Researcher: A phenylalanine stands out from a helix in the middle of this site on Cmr5, a CRISPR type III-B protein from Halanaerobiales.

The target sequence is: MENKNVSLQISAYSYKCITEISDKKYKAKYKTIAKKLGQMILKNGLIQTLVFLHSKNKDEHKQLIKHLVKWWEKTSRLDGSLVTKEIDYEDEEMSTANQKALEKVTQLSSKNYKLYTKESLKLSIWLARLADGMIADEE

The starting 66-residue minibinder is: SEEEERRRREKHFRDYKRLLDLAVEQGLISQRFADFMLAYLRAQADPDKDYDVTPEEHMAQNDNPQ

How do they meet?

Modeller: That residue, target Phe52, touches the binder's second and third helices, while the first runs past target Val51, Glu103 and Thr106. All structures and binding effects here are model predictions, and experiments might disagree.

Researcher: Each round edits the reference, the best binder so far. Do Y16P, F33L and Y51M undermine what it does well?

Modeller: Yes, severely, the predictions say. Binder Tyr16 and Phe33 both lean on target Val51, and binder Tyr51 bonds through its backbone to target Lys56. The variant has no reliable placement. Proline may disrupt the first helix, but the replacements cannot be judged separately.

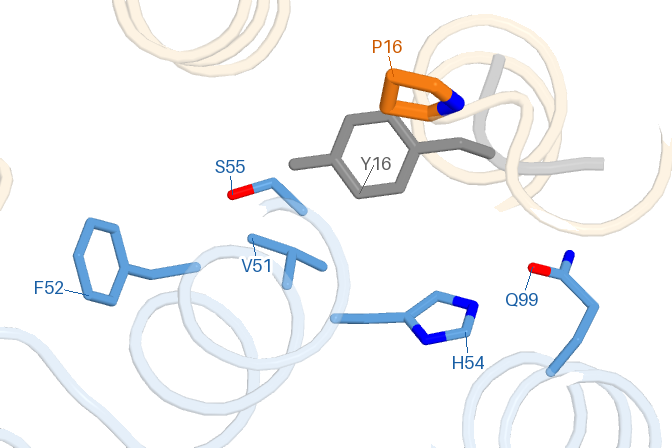
Y16P overlaid on the reference pose near target Val51, His54 and Ser55, with the old side chain gray, the new orange and target residues blue. The close-ups each come from a single predicted structure, whose polar contacts are dashed; the text goes by what most predictions agree on, which may be fewer bonds.

Researcher: With K11F, L20V and L22R, is binding tightened or loosened?

Modeller: Greatly loosened, by the look of the model, which finds no convincing complex. Binder Lys11 only grazes the target, but Leu20 covers target Val51, and Leu22 meets target Glu103 and Thr106. Shortening one leucine and putting a charge in place of the other may spoil the first helix's fit.

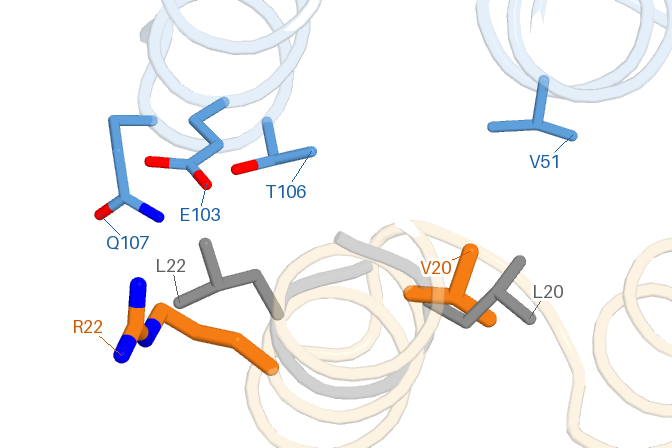
L22R and L20V overlaid on the reference pose, with target Val51, Glu103 and Thr106.

Researcher: Would D15N, L22E and L41I count as affinity-maturing?

Modeller: No, predicted affinity erodes sharply. The binder sits differently: positions 15 and 22 leave target Gln99, Glu103 and Thr106, and position 41 moves from target Ser55 to Gln48. Repulsion between the new glutamate and target Glu103 may contribute.

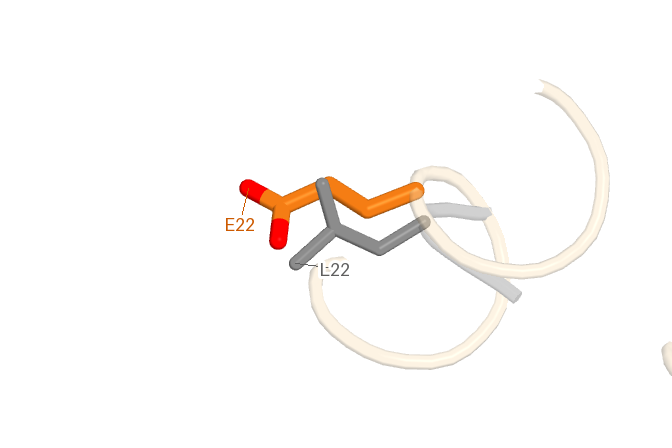
L22E, with the old binder laid onto the new pose and no target residue near enough to draw.

Researcher: Is L28S favourable or unfavourable for binding?

Modeller: Unfavourable, as modelled. Binder Leu28, in the loop after the first helix, nestles against target Ile47, Thr106 and Tyr113. Serine bonds to the backbone of target Thr106 but gives up that packing, and binder Leu19 and Leu20 lose target Val51. A small polar group seems a poor trade for hydrophobic bulk here.

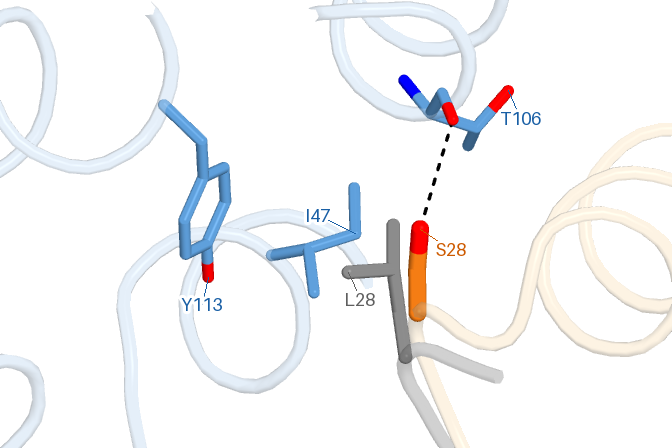
L28S with target Ile47, Thr106 and Tyr113.

Researcher: Do H12Y, L28M and F33M undermine the reference?

Modeller: Yes, predicted binding suffers heavily, and no dependable arrangement emerges. The round alters binder His12, which bonds to the backbone of target His54, along with Leu28 and Phe33. Flexible methionines may hold their hydrophobic spots less firmly, though no single cause is isolated.

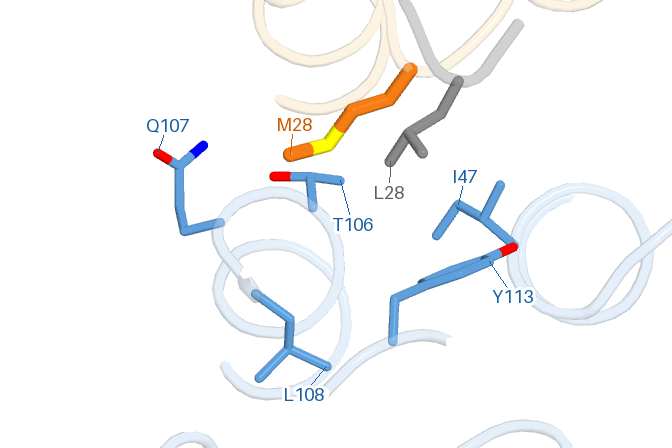
L28M overlaid on the reference pose, with target Ile47, Thr106 and Tyr113.

Researcher: Does L20Y tighten or loosen binding?

Modeller: It loosens it greatly in the prediction. Binder Leu20 rests against target Val51, whereas the tyrosine variant finds no credible seat. The large, polar-tipped ring probably does not fit this nonpolar spot.

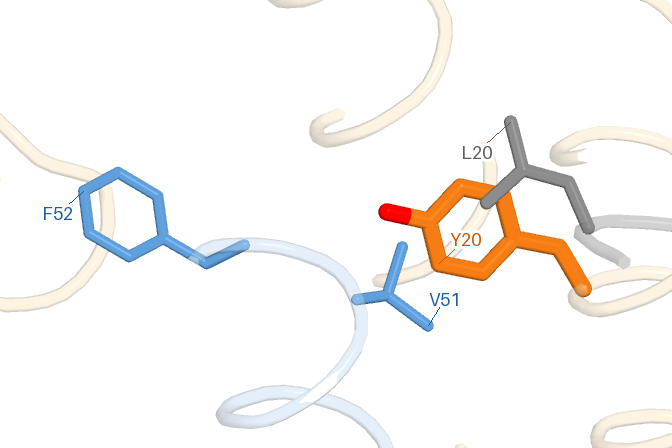
L20Y with target Val51 and Phe52.

Researcher: Would F33L mature affinity?

Modeller: No, computed affinity falls steeply. Binder Phe33, in the second helix, spans target Gln48 and Val51; leucine reaches only Gln48. The binder shifts, its Met37 takes up target Val51, and its Tyr40 and Leu41 lose their contacts. The ring may set how the whole helix sits.

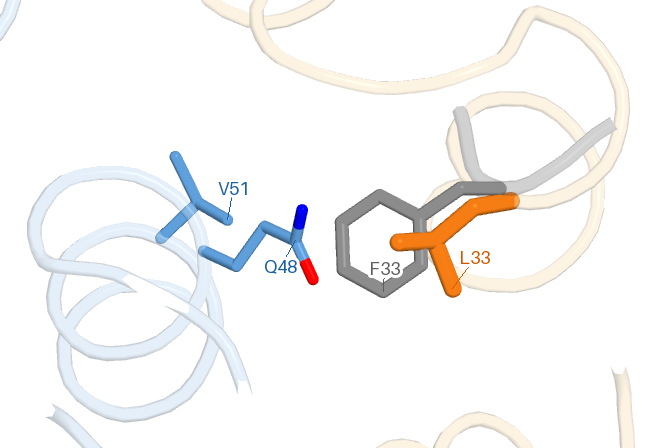
F33L with target Gln48 and Val51.

Researcher: Is H58F favourable or unfavourable?

Modeller: Favourable, by prediction. Binder His58, in the third helix, only brushes target Phe52. Phenylalanine settles among target Met40, Asn44, Gln48, Thr49 and Phe52, and its backbone bonds to Asn44. A nonpolar ring appears to fill this hollow better, outweighing some contacts lost by the second helix. This becomes the reference.

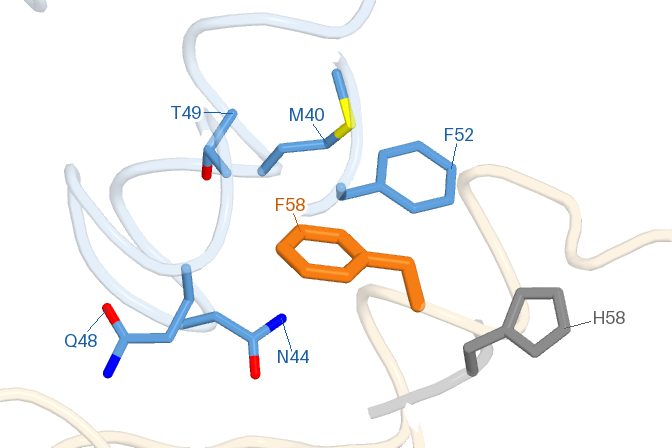
H58F with target Met40, Asn44, Gln48, Thr49 and Phe52.

Researcher: Does A23W undermine that reference?

Modeller: Yes, badly, according to the model. Binder Ala23, in the first helix, lies just within reach of target Ile47 and Thr106. With tryptophan there is no trustworthy complex, suggesting too little room for its bulk.

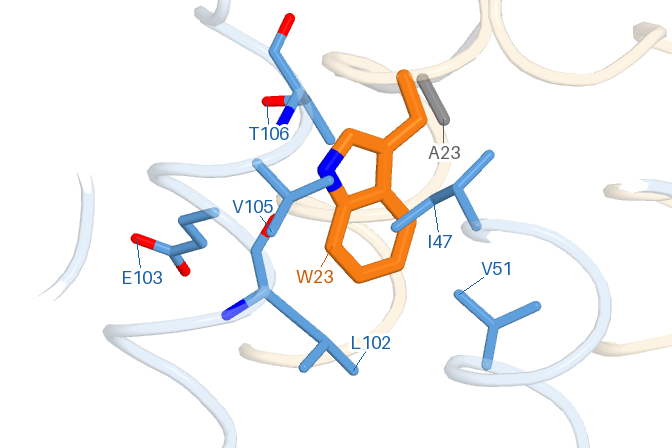
A23W overlaid on the reference pose, with target Ile47, Val51 and Thr106.

Researcher: With R8K, L20E and F33M, is binding tighter or looser?

Modeller: Much looser, computationally. Binder Lys8 keeps the salt bridge to target Glu93, but Glu20 hardly reaches target Val51, and Met33 only skims target Asn44 and Gln48. A charge beside the valine and the missing ring are both plausible causes.

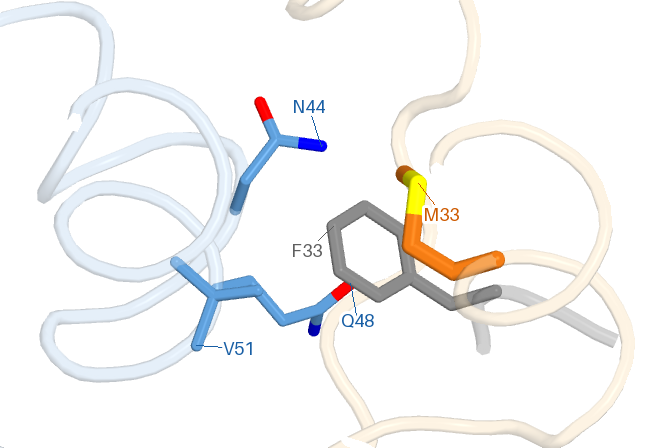
F33M with target Asn44, Gln48 and Val51.

Researcher: Are K11E, L28Y and M59E affinity-maturing?

Modeller: No, they erode predicted affinity. Binder Glu11 has no lasting contact. Tyr28 keeps the leucine's partners, yet binder Phe33 loses target Gln48 and Val51, perhaps displaced by the bigger ring. Binder Glu59 stays by target Lys43 and gains Asn44, but gives up methionine's packing against Gln39 and Met40.

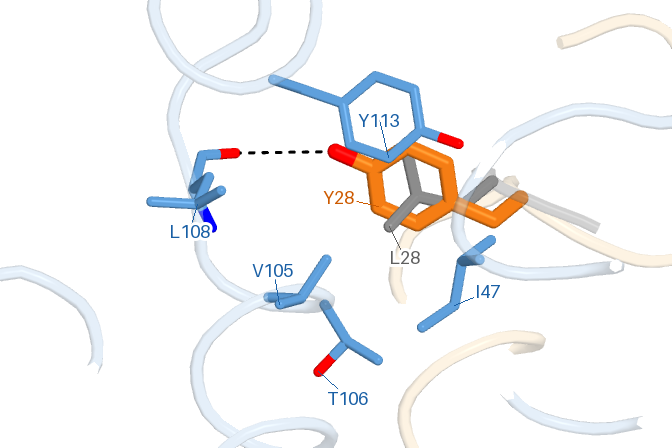
L28Y with target Ile47, Thr106 and Tyr113.

Researcher: Are H12Y, R18W and D52L favourable or unfavourable?

Modeller: Strongly unfavourable, as predicted. Binder Tyr12 preserves histidine's contacts with target His54 and Asn57. The other replacements remove salt bridges, from binder Arg18 to target Glu103 and from binder Asp52 to target Lys56. Hydrophobic side chains cannot pair with those charges, which may explain the drop.

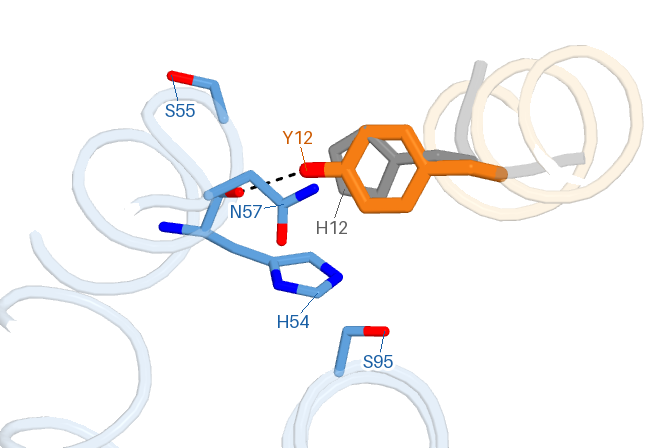
H12Y with target His54, Ser55 and Asn57.

Researcher: Do Y40N, Q44S and D63N undermine the reference?

Modeller: No, the variant keeps pace in the prediction, and the reference stays. Binder positions 40 and 44 let go of the area around target Ser55, and Asn63, in the tail, loses aspartate's hydrogen bonds to target Asn44 and Gln48. The contacts do not explain why this costs so little.

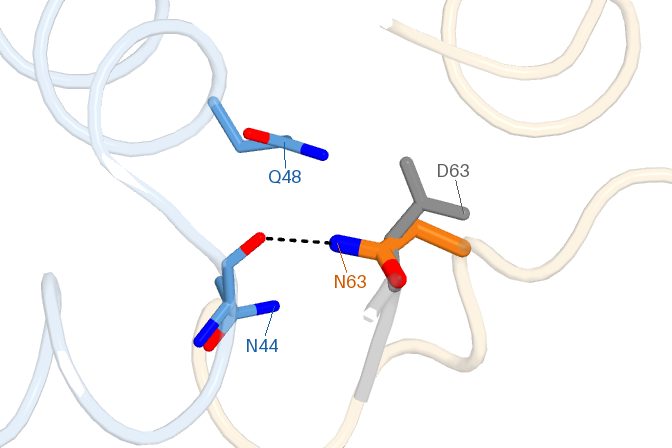
D63N with target Asn44 and Gln48.

Researcher: Do Q26R, Q44K and P55E tighten or loosen binding?

Modeller: They tighten it, judging by the model. Binder Arg26 and Lys44 turn glancing glutamine contacts into hydrogen bonds with the target backbone, at Thr106 and at Ser55 and Lys56 respectively. Binder Glu55 keeps proline's partners, adds target Ile33 and Met40, and forms a salt bridge with Lys36. Long charged side chains seem to suit these edges, though the credit is shared. All are carried forward.

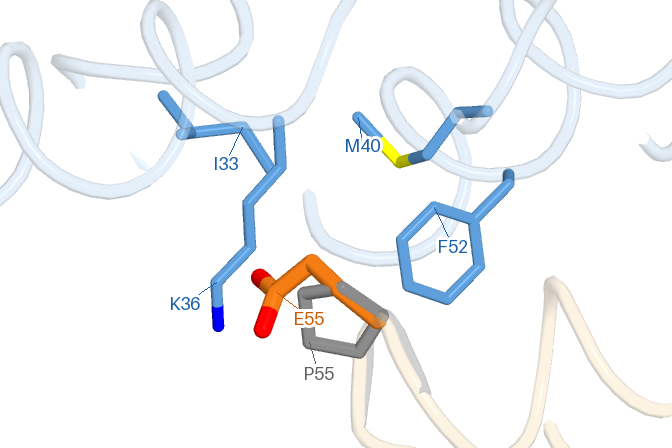
P55E with target Ile33, Lys36, Met40 and Phe52.

Researcher: Would Y16G, P47G and V53I mature affinity?

Modeller: Yes, predicted affinity rises, and this becomes the reference. Binder Gly16 gives up tyrosine's hold on target Val51, His54 and Ser55, while binder His12 now bonds to the backbone of target Ser55. Binder Gly47 stays off the target, and Ile53 meets target Phe52 and Lys56 as valine does. Removing the ring may let the helix settle, but the contacts leave the gain largely unexplained.

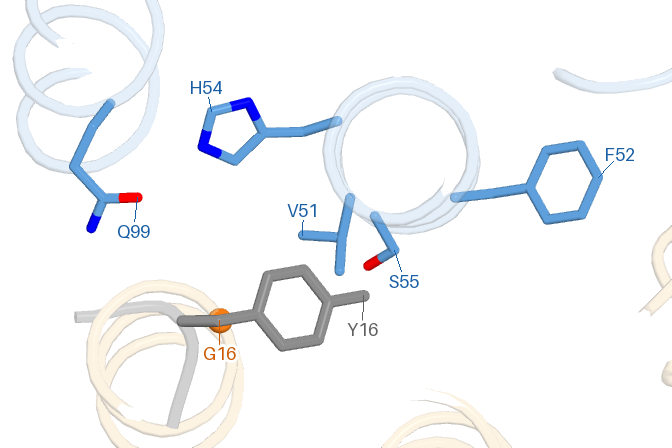
Y16G with target Val51, His54, Ser55 and Gln99.

Researcher: Are E4R, Y40F and F58L favourable or unfavourable?

Modeller: Neither; they look neutral in the model and are not kept. Binder position 4 stays clear of the target, and Phe40 meets target Ser55 and Lys56 without tyrosine's hydroxyl. Binder Leu58 loses target Gln48 and Thr49 but retains Met40 and Phe52, so nonpolar character may matter more there than aromaticity.

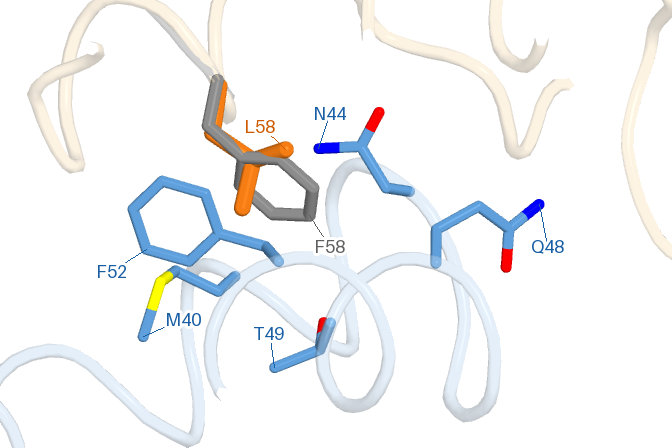
F58L with target Met40, Asn44, Gln48, Thr49 and Phe52.

Researcher: Does D63E undermine the reference?

Modeller: No, predicted binding holds level, so the reference stands. Binder Glu63 trades aspartate's hydrogen bonds to target Gln48 for packing there and a backbone bond to target Lys43, while keeping Asn44. The tail appears adaptable.

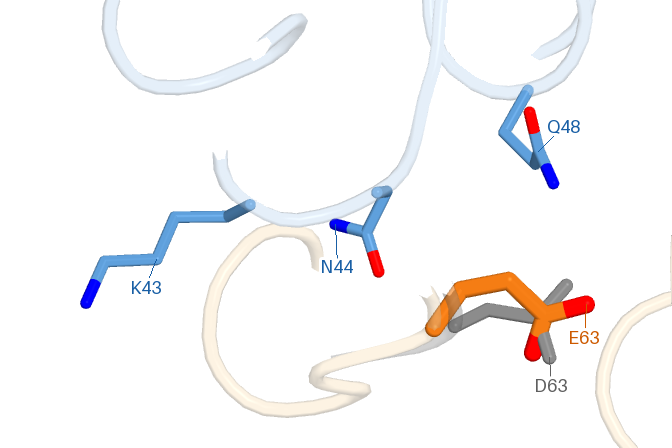
D63E with target Lys43, Asn44 and Gln48.

Researcher: With A23L, R26P and Y40R, is binding tightened or loosened?

Modeller: Loosened a great deal, by prediction. Binder Leu23 adds target Thr106 to alanine's Ile47 contact, but Pro26 forfeits arginine's bonds to the backbone of target Thr106, Gln107 and Leu108, and Arg40 leaves target Ser55 and Lys56. Proline cannot donate hydrogen bonds and may distort the helix end; crowding at 23 could also contribute.

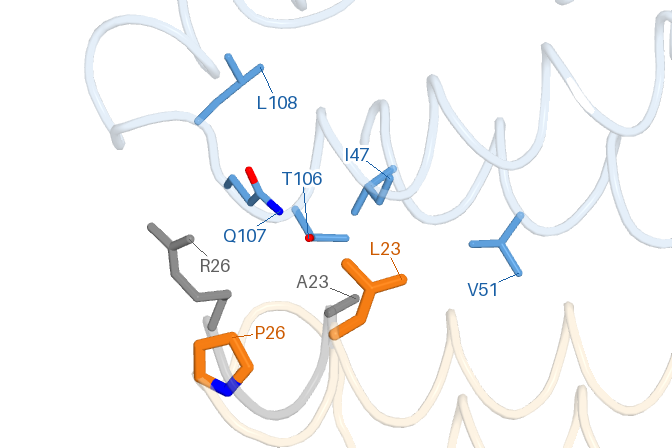
R26P and A23L with target Ile47, Thr106, Gln107 and Leu108.

Researcher: Which design comes out best overall?

Modeller: The one carrying H58F, Q26R, Q44K, P55E, Y16G, P47G and V53I. It is predicted to bind far better than the start, with a confidently modelled interface.

Its sequence is: SEEEERRRREKHFRDGKRLLDLAVERGLISQRFADFMLAYLRAKADGDKDYDITEEEFMAQNDNPQ

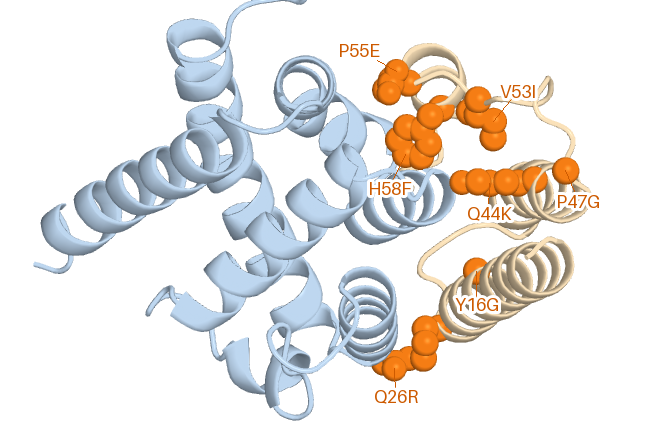
The final complex, with the target pale blue, the binder pale orange and side chains that differ from the start as orange spheres.

Researcher: What does this target want from a binder?

Modeller: The predictions favour a fitted hydrophobic centre: binder Leu19 and Leu20 against target Val51, Leu22 and Leu28 by target Thr106, Phe33 against target Gln48, and a nonpolar residue at 58 beside target Met40 and Phe52. Binder position 23 does best small, and 16 needs no ring.

Around that centre they favour complementary charges, with binder Arg18 facing target Glu103, Asp52 facing target Lys56 and Glu55 facing target Lys36, plus binder Arg26 and Lys44 reaching the target backbone, though this evidence comes from combined replacements. Binder positions 40 and 63 look more forgiving.

They argue against bulky rings at binder positions 20 and 23, shrinking 28 or 33, and, less certainly, charges at 20 or 22 and proline in the first helix.